# Mutating a nanobody against an oyster Myb/SANT-like protein

The target was a Myb/SANT-like DNA-binding domain-containing protein from oysters (Ostreidae), or possibly one domain of it.

Target sequence: MDAKKQRKANFSDVEVEVLVDAVGTSYKVLYGKFSPCLTNNMKTITWESVTEKVNAVSLQCTRGVVEVKKKWQDMQYAVKKKEAQRKKNLTQTGGGPSQLPMLKPWEEKVC

Starting nanobody (VHH), numbered sequentially along the chain: DVQLVESGGGLVQPGGSLRLSCAASESSVVLKYMAWYRQGPGEQRELVAVILKSGLTNYADSVKGRFTISRDNAKNMVYLLMSNLRPEDTAVYYCNRLRRSPWGQGTQVTVSS

Co-folded model of the target and the binder:
Amino acid sequence: MDAKKQRKANFSDVEVEVLVDAVGTSYKVLYGKFSPCLTNNMKTITWESVTEKVNAVSLQCTRGVVEVKKKWQDMQYAVKKKEAQRKKNLTQTGGGPSQLPMLKPWEEKVC
Amino acid sequence: DVQLVESGGGLVQPGGSLRLSCAASESSVVLKYMAWYRQGPGEQRELVAVILKSGLTNYADSVKGRFTISRDNAKNMVYLLMSNLRPEDTAVYYCNRLRRSPWGQGTQVTVSS
Repeated sequence: MDAKKQRKANFSDVEVEVLVDAVGTSYKVLYGKFSPCLTNNMKTITWESVTEKVNAVSLQCTRGVVEVKKKWQDMQYAVKKKEAQRKKNLTQTGGGPSQLPMLKPWEEKVC
Repeated sequence: DVQLVESGGGLVQPGGSLRLSCAASESSVVLKYMAWYRQGPGEQRELVAVILKSGLTNYADSVKGRFTISRDNAKNMVYLLMSNLRPEDTAVYYCNRLRRSPWGQGTQVTVSS
């Protein structure tokens, strides 16, 4: 196998928790509408800041910005897929984090 | 204003144990992420263990199974229990809020036969 195709270590649970927290704290900058107050440069700098926070708890490897963004996108896709499945089953079972009164984890990620 | 004071270091023989303590000033809310780092002679500071406010932990491969990080949120304390110590664990150990300056004075751990 070509060494260039070898994957970096999977994100640890600690890295995931920090990523979720960092994106949540910066959500308006990352996913707000472009305007004179919200530019591509601000979003780029903010993703770099998120990546730095993840790397501050990374024990096995250093994460790149592209890698962190992809991890977040993959997590969002998985959450959206689970939510679609859960909605299909609502007549039998409710519950799960998306029904918490204040904030649901994936609502923070999607908004 | 958060200040971190490390203690509990000392001289110990290989195979021995030590428990390091990190005392934080007044606000536990500020301490989402806490970590232990170490710096050997002529080396760069390296991350050893991390603990989140949730209690979730992770460790450098070199210390997995020998070191245990823990925290007491009510007391604003973070601990590092070091077991089966080896000469290569000799370093100044620091606690920190994820590489934020300034660093404390640290606590010296020396493992020598």

Every structure and binding outcome here came from computational prediction, and none was measured.

## 1. Lys53 to Leu

The first variant changed Lys53 to Leu in the binder's CDR2, and it was predicted to bind about as strongly as the starting design. Neither side chain made steady contact with the target, which probably explains why losing the charge mattered so little. The starting design remained the template, the best design so far and the basis for the next mutation.

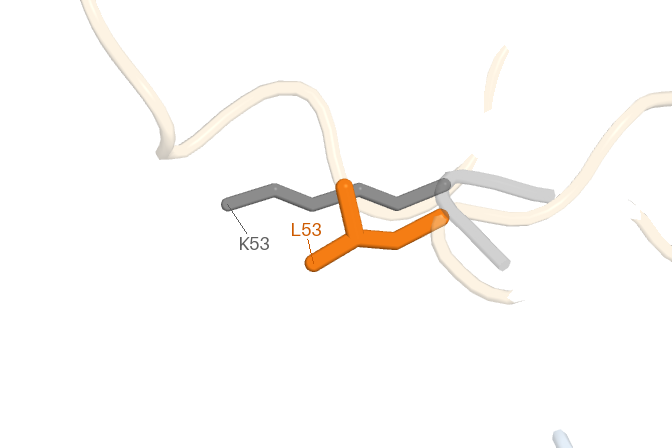
Binder Lys53 to Leu, with the old side chain in gray and the new in orange; target residues, blue in the close-ups, are too distant to appear here. The close-ups each come from a single predicted structure, whose polar contacts are dashed; some don't hold up in repeat predictions, and the text doesn't count them.

## 2. Val50 to Ile

With Val50 mutated to Ile in CDR2, predicted engagement of the target was essentially unchanged. Valine had packed against target Val57, and the larger isoleucine also reached Val14 and Leu59. However, binder Tyr59 lost its backbone hydrogen bond to target Gln60. The gain and the loss may have offset each other, and the template was kept.

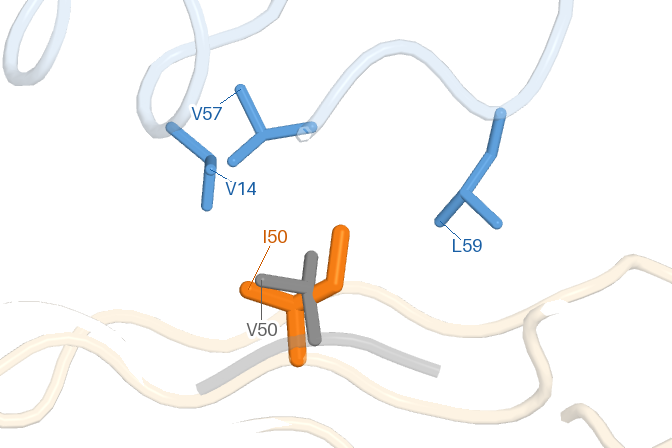
Binder Val50 to Ile, with target Val14, Val57 and Leu59.

## 3. Leu98 to Gly

Next came Leu98 to Gly in CDR3, which helped predicted binding. Leucine had rested on target Ala56 and Val57, whereas glycine only grazed Ala56. Meanwhile, binder Tyr33 gave up its hydrogen bond to target Asp21 and gained packing against Val57. Removing a hydrophobic contact is usually costly, but here it may have given neighboring residues room to settle. This variant became the template.

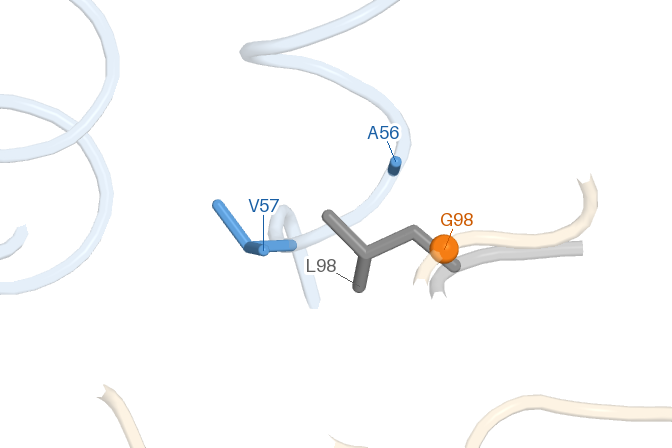
Binder Leu98 to Gly, with target Ala56 and Val57.

## 4. Leu56 to Arg

Applied to the new template, Leu56 to Arg in CDR2 disfavored binding in the model. Leucine had packed against target Asp13, Val14 and Glu17. Arginine still lay against Asp13 and Val14, and it formed a salt bridge with Glu17. Surface salt bridges often repay little of the cost of shedding water and immobilizing a long side chain, so uncharged packing may have been worth more here. Leu56 stayed.

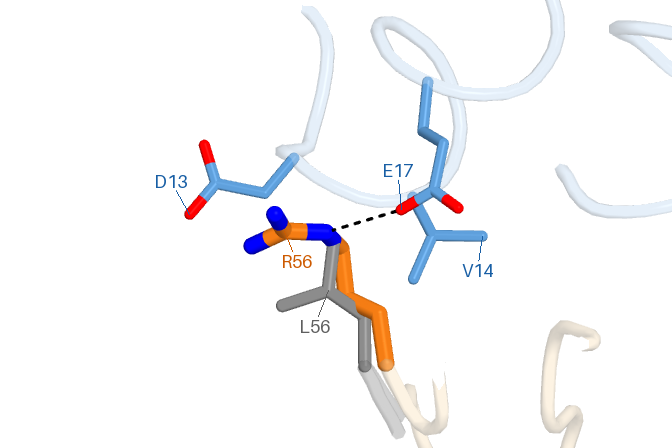
Binder Leu56 to Arg, with target Asp13, Val14 and Glu17.

## 5. Tyr59 to Leu

The variant carrying Tyr59 to Leu in CDR2 was expected to bind about as well as the template. The tyrosine's backbone had donated or accepted a hydrogen bond with target Gln60, while the leucine merely brushed target Leu59. That bond apparently contributed little, and the mutation was not retained.

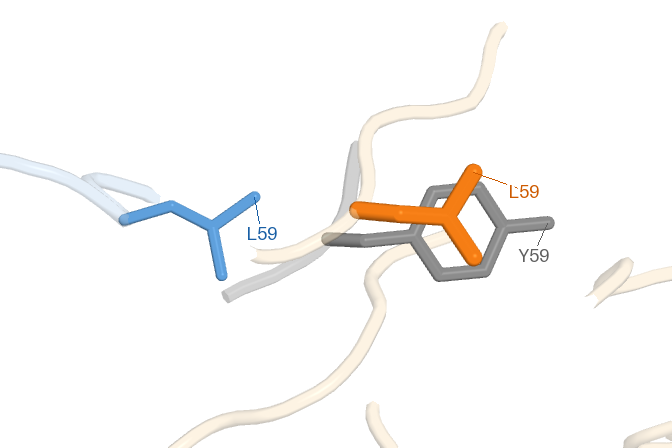
Binder Tyr59 to Leu, with target Leu59.

## 6. Asn58 to Ile

When Asn58 in CDR2 became Ile, predicted engagement fell sharply. Asparagine had packed against target Val14 and Leu59, but the variant could not be placed on the target with confidence. Although those neighbors are hydrophobic, a branched, nonpolar side chain may have fitted poorly beside them. Without a reliable structure the cause remained uncertain, and Asn58 stayed.

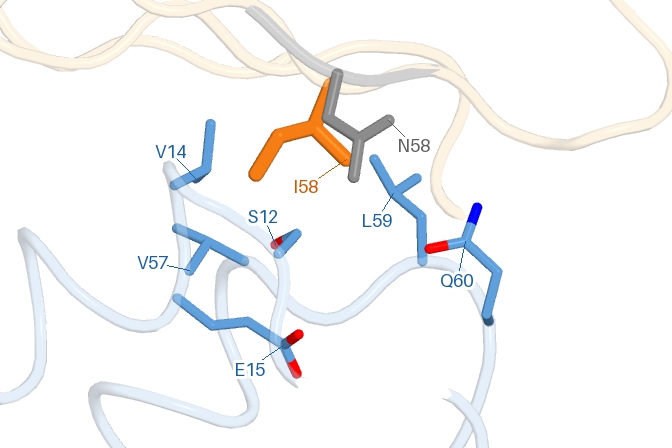
Binder Asn58 to Ile, laid onto the earlier design's pose, with target residues including Val14, Val57 and Leu59.

## 7. Val50 to Leu

Returning to position 50, Val50 to Leu hurt predicted binding. Like isoleucine, leucine extended the contact from target Val57 to Val14 and Leu59, and the backbone hydrogen bond between binder Tyr59 and target Gln60 disappeared. This time, binder framework residue Leu47 also lost its packing on target Val57. Leucine branches farther from the backbone than valine or isoleucine and may have crowded this neighbor. The template was unchanged.

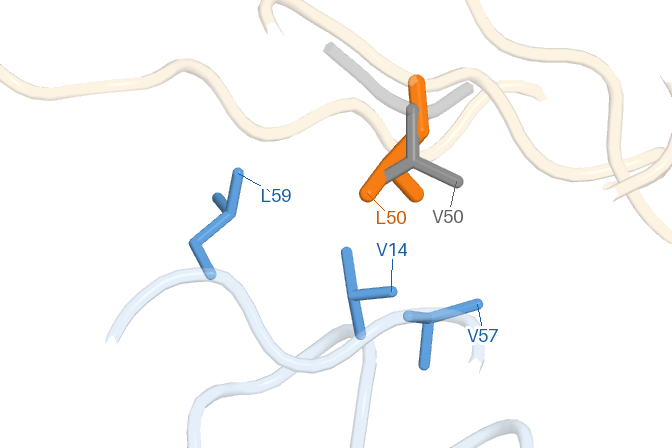
Binder Val50 to Leu, with target Val14, Val57 and Leu59.

## 8. Tyr33 to Asn

Introduced into CDR1 of the template, Tyr33 to Asn favored predicted binding. The ring had been lying against target Ala56 and Val57, whereas asparagine made only glancing contact with Val18. Binder Val50 gained packing on target Val14, and binder Tyr59 lost its backbone hydrogen bond to Gln60. Removing bulk may have let CDR2 sit more comfortably on the target's hydrophobic patch. The new template carried both Gly98 and Asn33.

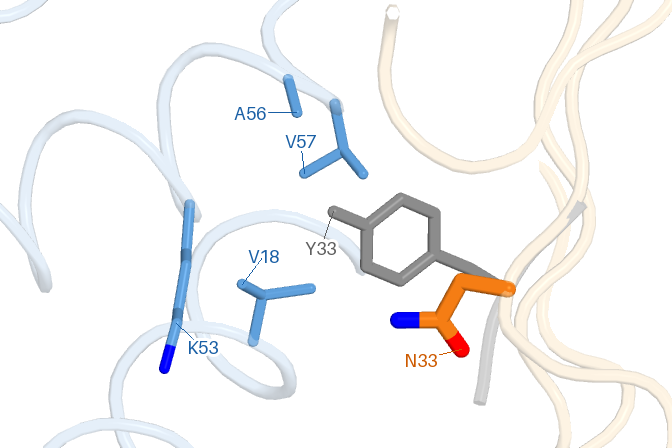
Binder Tyr33 to Asn, with target Val18, Lys53, Ala56 and Val57.

## 9. Arg99 to Tyr

With Arg99 changed to Tyr in CDR3, the binder was predicted to bind more strongly than the template. Arginine had found no lasting partner, but tyrosine packed against Glu52 and Lys53 on a target helix. Charged residues have nonpolar stems on which an aromatic ring can rest, and this added surface probably accounted for the gain. Tyr99 joined Gly98 and Asn33 in the template.

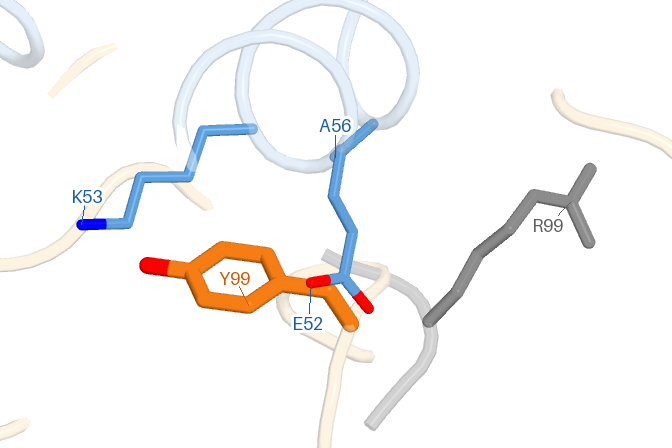
Binder Arg99 to Tyr, with the old binder laid onto the new pose and target Glu52, Lys53 and Ala56 drawn.

## 10. Asn58 to Asp

Modelled engagement by the Asn58 to Asp variant held steady. Aspartate packed against target Val14 and Leu59, just as asparagine had. The two are polar and nearly identical in shape, so this result and the isoleucine variant suggested that a compact polar side chain mattered more than charge. The template kept Asn58.

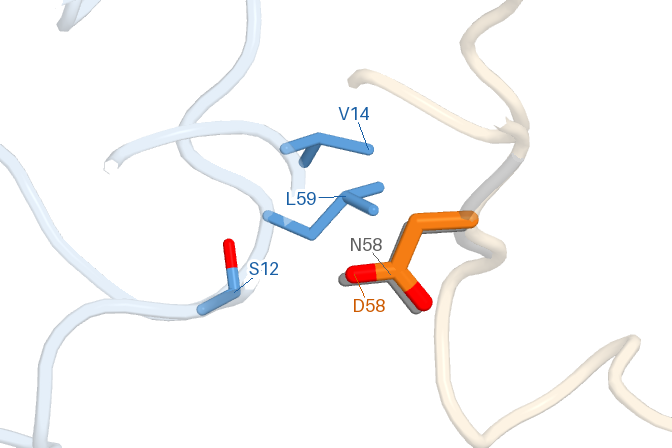
Binder Asn58 to Asp, with target Ser12, Val14 and Leu59.

## 11. Leu56 to Asp

Aspartate was then tried in place of Leu56, and it badly hurt predicted binding. In this template, leucine packed against target Asp13 and Val14, while the variant yielded no trustworthy pose. A carboxylate here would plausibly be repelled by target Asp13 and Glu17, and would offer Val14 little nonpolar surface. Since arginine had also fared worse, charge of either sign seemed unwelcome. Leu56 was retained.

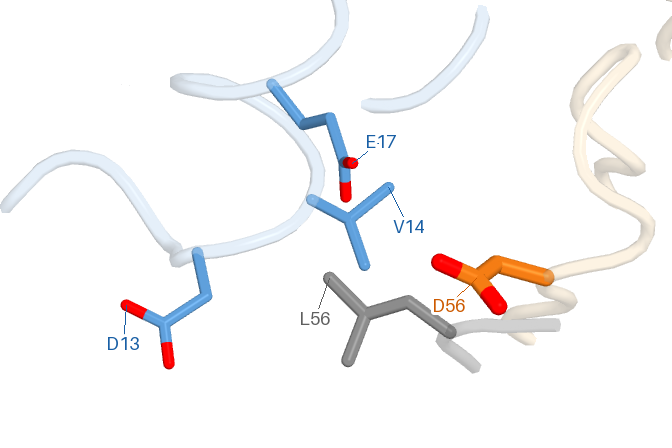
Binder Leu56 to Asp, with target Asp13, Val14 and Glu17.

## 12. Asn58 to Met

Applied to the template, Asn58 to Met strongly disfavored predicted binding. In place of asparagine's packing on target Val14 and Leu59, there was no dependable bound structure to inspect. Methionine is unbranched and flexible, so branching alone was unlikely to be the problem at this position. Added bulk or lost polarity would fit all the substitutions tried here. Asn58 again stayed.

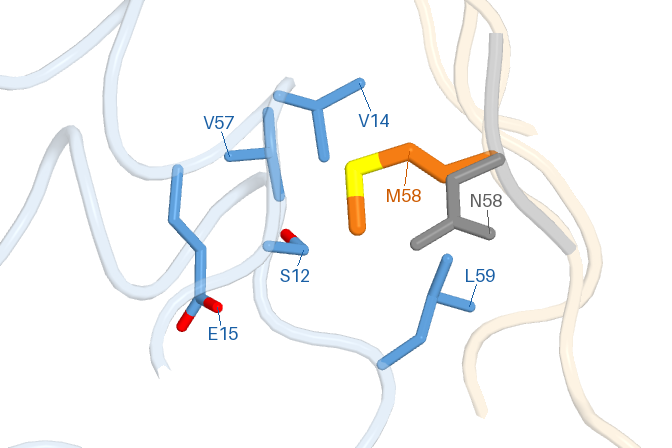
Binder Asn58 to Met, laid onto the earlier design's pose, with target residues including Val14, Val57 and Leu59.

## 13. Leu52 to Val

The Leu52 to Val variant in CDR2 was computed to bind about as strongly as the template. Leucine had covered target Val14, Glu17 and Val18, and the shorter valine no longer reached Val18. Binder Ser54 gained a backbone hydrogen bond with Glu17, while binder Leu56 lost its packing on Val14. The loop seemed to accommodate the smaller residue with no net benefit, and Leu52 remained.

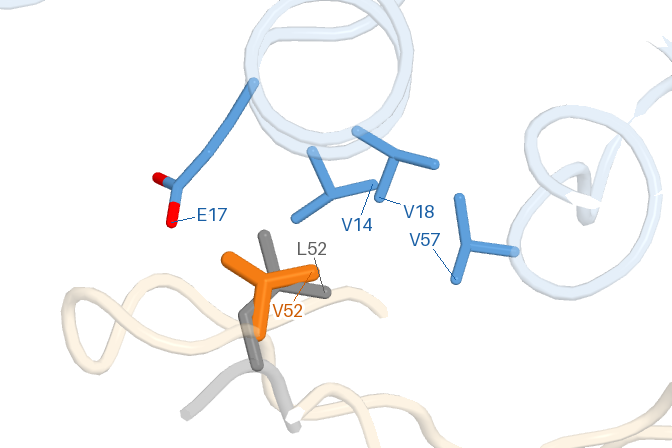
Binder Leu52 to Val, with target Val14, Glu17, Val18 and Val57.

## 14. Leu56 to Met

After the mutation of Leu56 to Met, predicted engagement stayed much the same. Methionine reproduced leucine's packing against target Asp13 and Val14. Set beside arginine and aspartate, this suggested that the position wanted an uncharged, hydrophobic side chain but was flexible about shape. The template did not change.

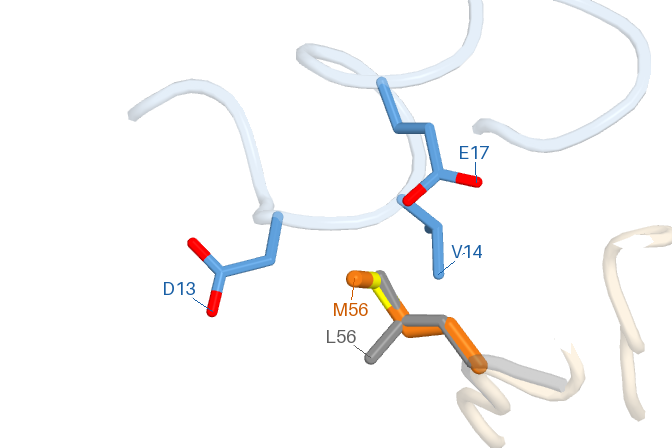
Binder Leu56 to Met, with target Asp13, Val14 and Glu17.

## 15. Thr57 to Val

Thr57 to Val, also in CDR2, made no real difference to predicted binding. The mutation exchanged a hydroxyl for a methyl group, and both residues only skimmed target Val14. There was probably too little contact for the extra hydrophobicity to count, and the binder kept Thr57.

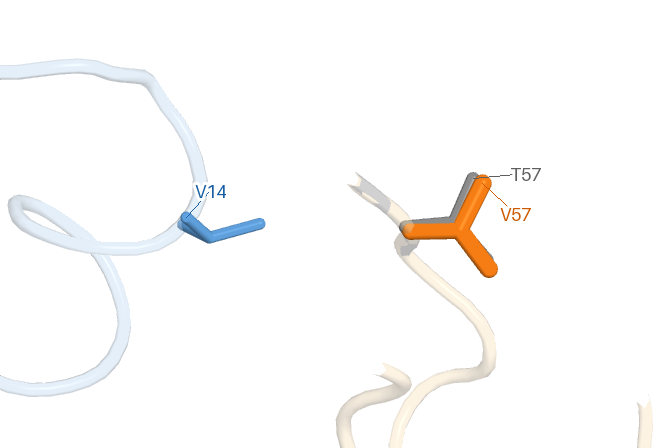
Binder Thr57 to Val, with target Val14.

## 16. Tyr59 to Asn

In the template, Tyr59 to Asn was neutral for predicted binding. By this stage the tyrosine only lightly touched target Leu59 and Gln60, and asparagine just grazed Leu59. Aromatic, aliphatic and polar residues had all performed alike here, as expected at the rim of an interface. Tyr59 stayed.

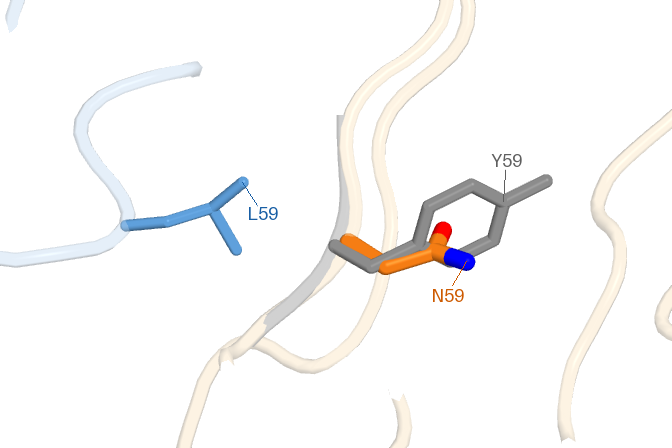
Binder Tyr59 to Asn, with target Leu59.

## 17. Val50 to Ser

With Val50 changed to Ser, the binder was predicted to bind more weakly than the template. Valine now packed against target Val14, Val57 and Leu59, but serine kept only Val57. Binder Tyr37 gained a hydrogen bond to the backbone of target Ala56, which apparently did not make up for the lost packing. Serine seemed too small and polar for this site, and Val50 was kept.

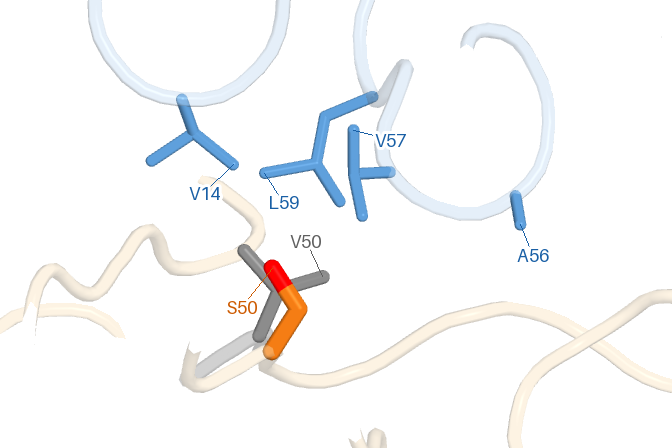
Binder Val50 to Ser, with target Val14, Ala56, Val57 and Leu59.

## The best design

The best design was variant 9, which combined Tyr33 to Asn, Leu98 to Gly and Arg99 to Tyr. It was predicted to bind far better than the starting nanobody, although confidence in its modelled interface was only moderate.

Final sequence: DVQLVESGGGLVQPGGSLRLSCAASESSVVLKNMAWYRQGPGEQRELVAVILKSGLTNYADSVKGRFTISRDNAKNMVYLLMSNLRPEDTAVYYCNRGYRSPWGQGTQVTVSS

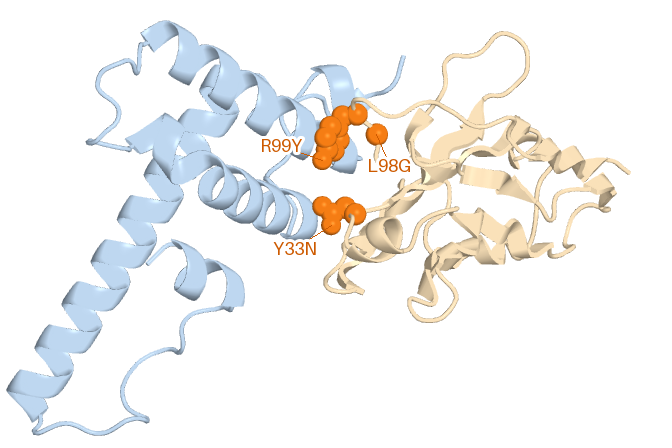
The final complex, with the target in pale blue, the binder in pale orange and the side chains that differ from the start as orange spheres.

## What the predictions favored against this target

The core of the modelled interface was the hydrophobic patch of target Val14, Val18, Val57 and Leu59, covered by binder Leu47, Val50, Leu52, Leu56 and Asn58. At its edges, binder Ser54 hydrogen-bonded to target Glu17, Tyr99 rested on Glu52 and Lys53, and Arg100 formed a salt bridge with Glu52. Leu47, Ser54 and Arg100 were never mutated, so their preferences went untested.

Within the binder's CDR2, the predictions favored valine or isoleucine at position 50, leucine or valine at 52, leucine or methionine at 56, and compact, polar asparagine or aspartate at 58. Outside it, they favored less bulk at positions 33 and 98 and an aromatic ring at 99. Positions 53, 57 and 59 were indifferent to the changes tried.

The predictions argued against leucine or serine at binder position 50, charged residues at 56, especially aspartate, and larger nonpolar residues at 58. Overall, they favored a comfortable fit over the hydrophobic patch, and an added contact or salt bridge did not by itself make a better design.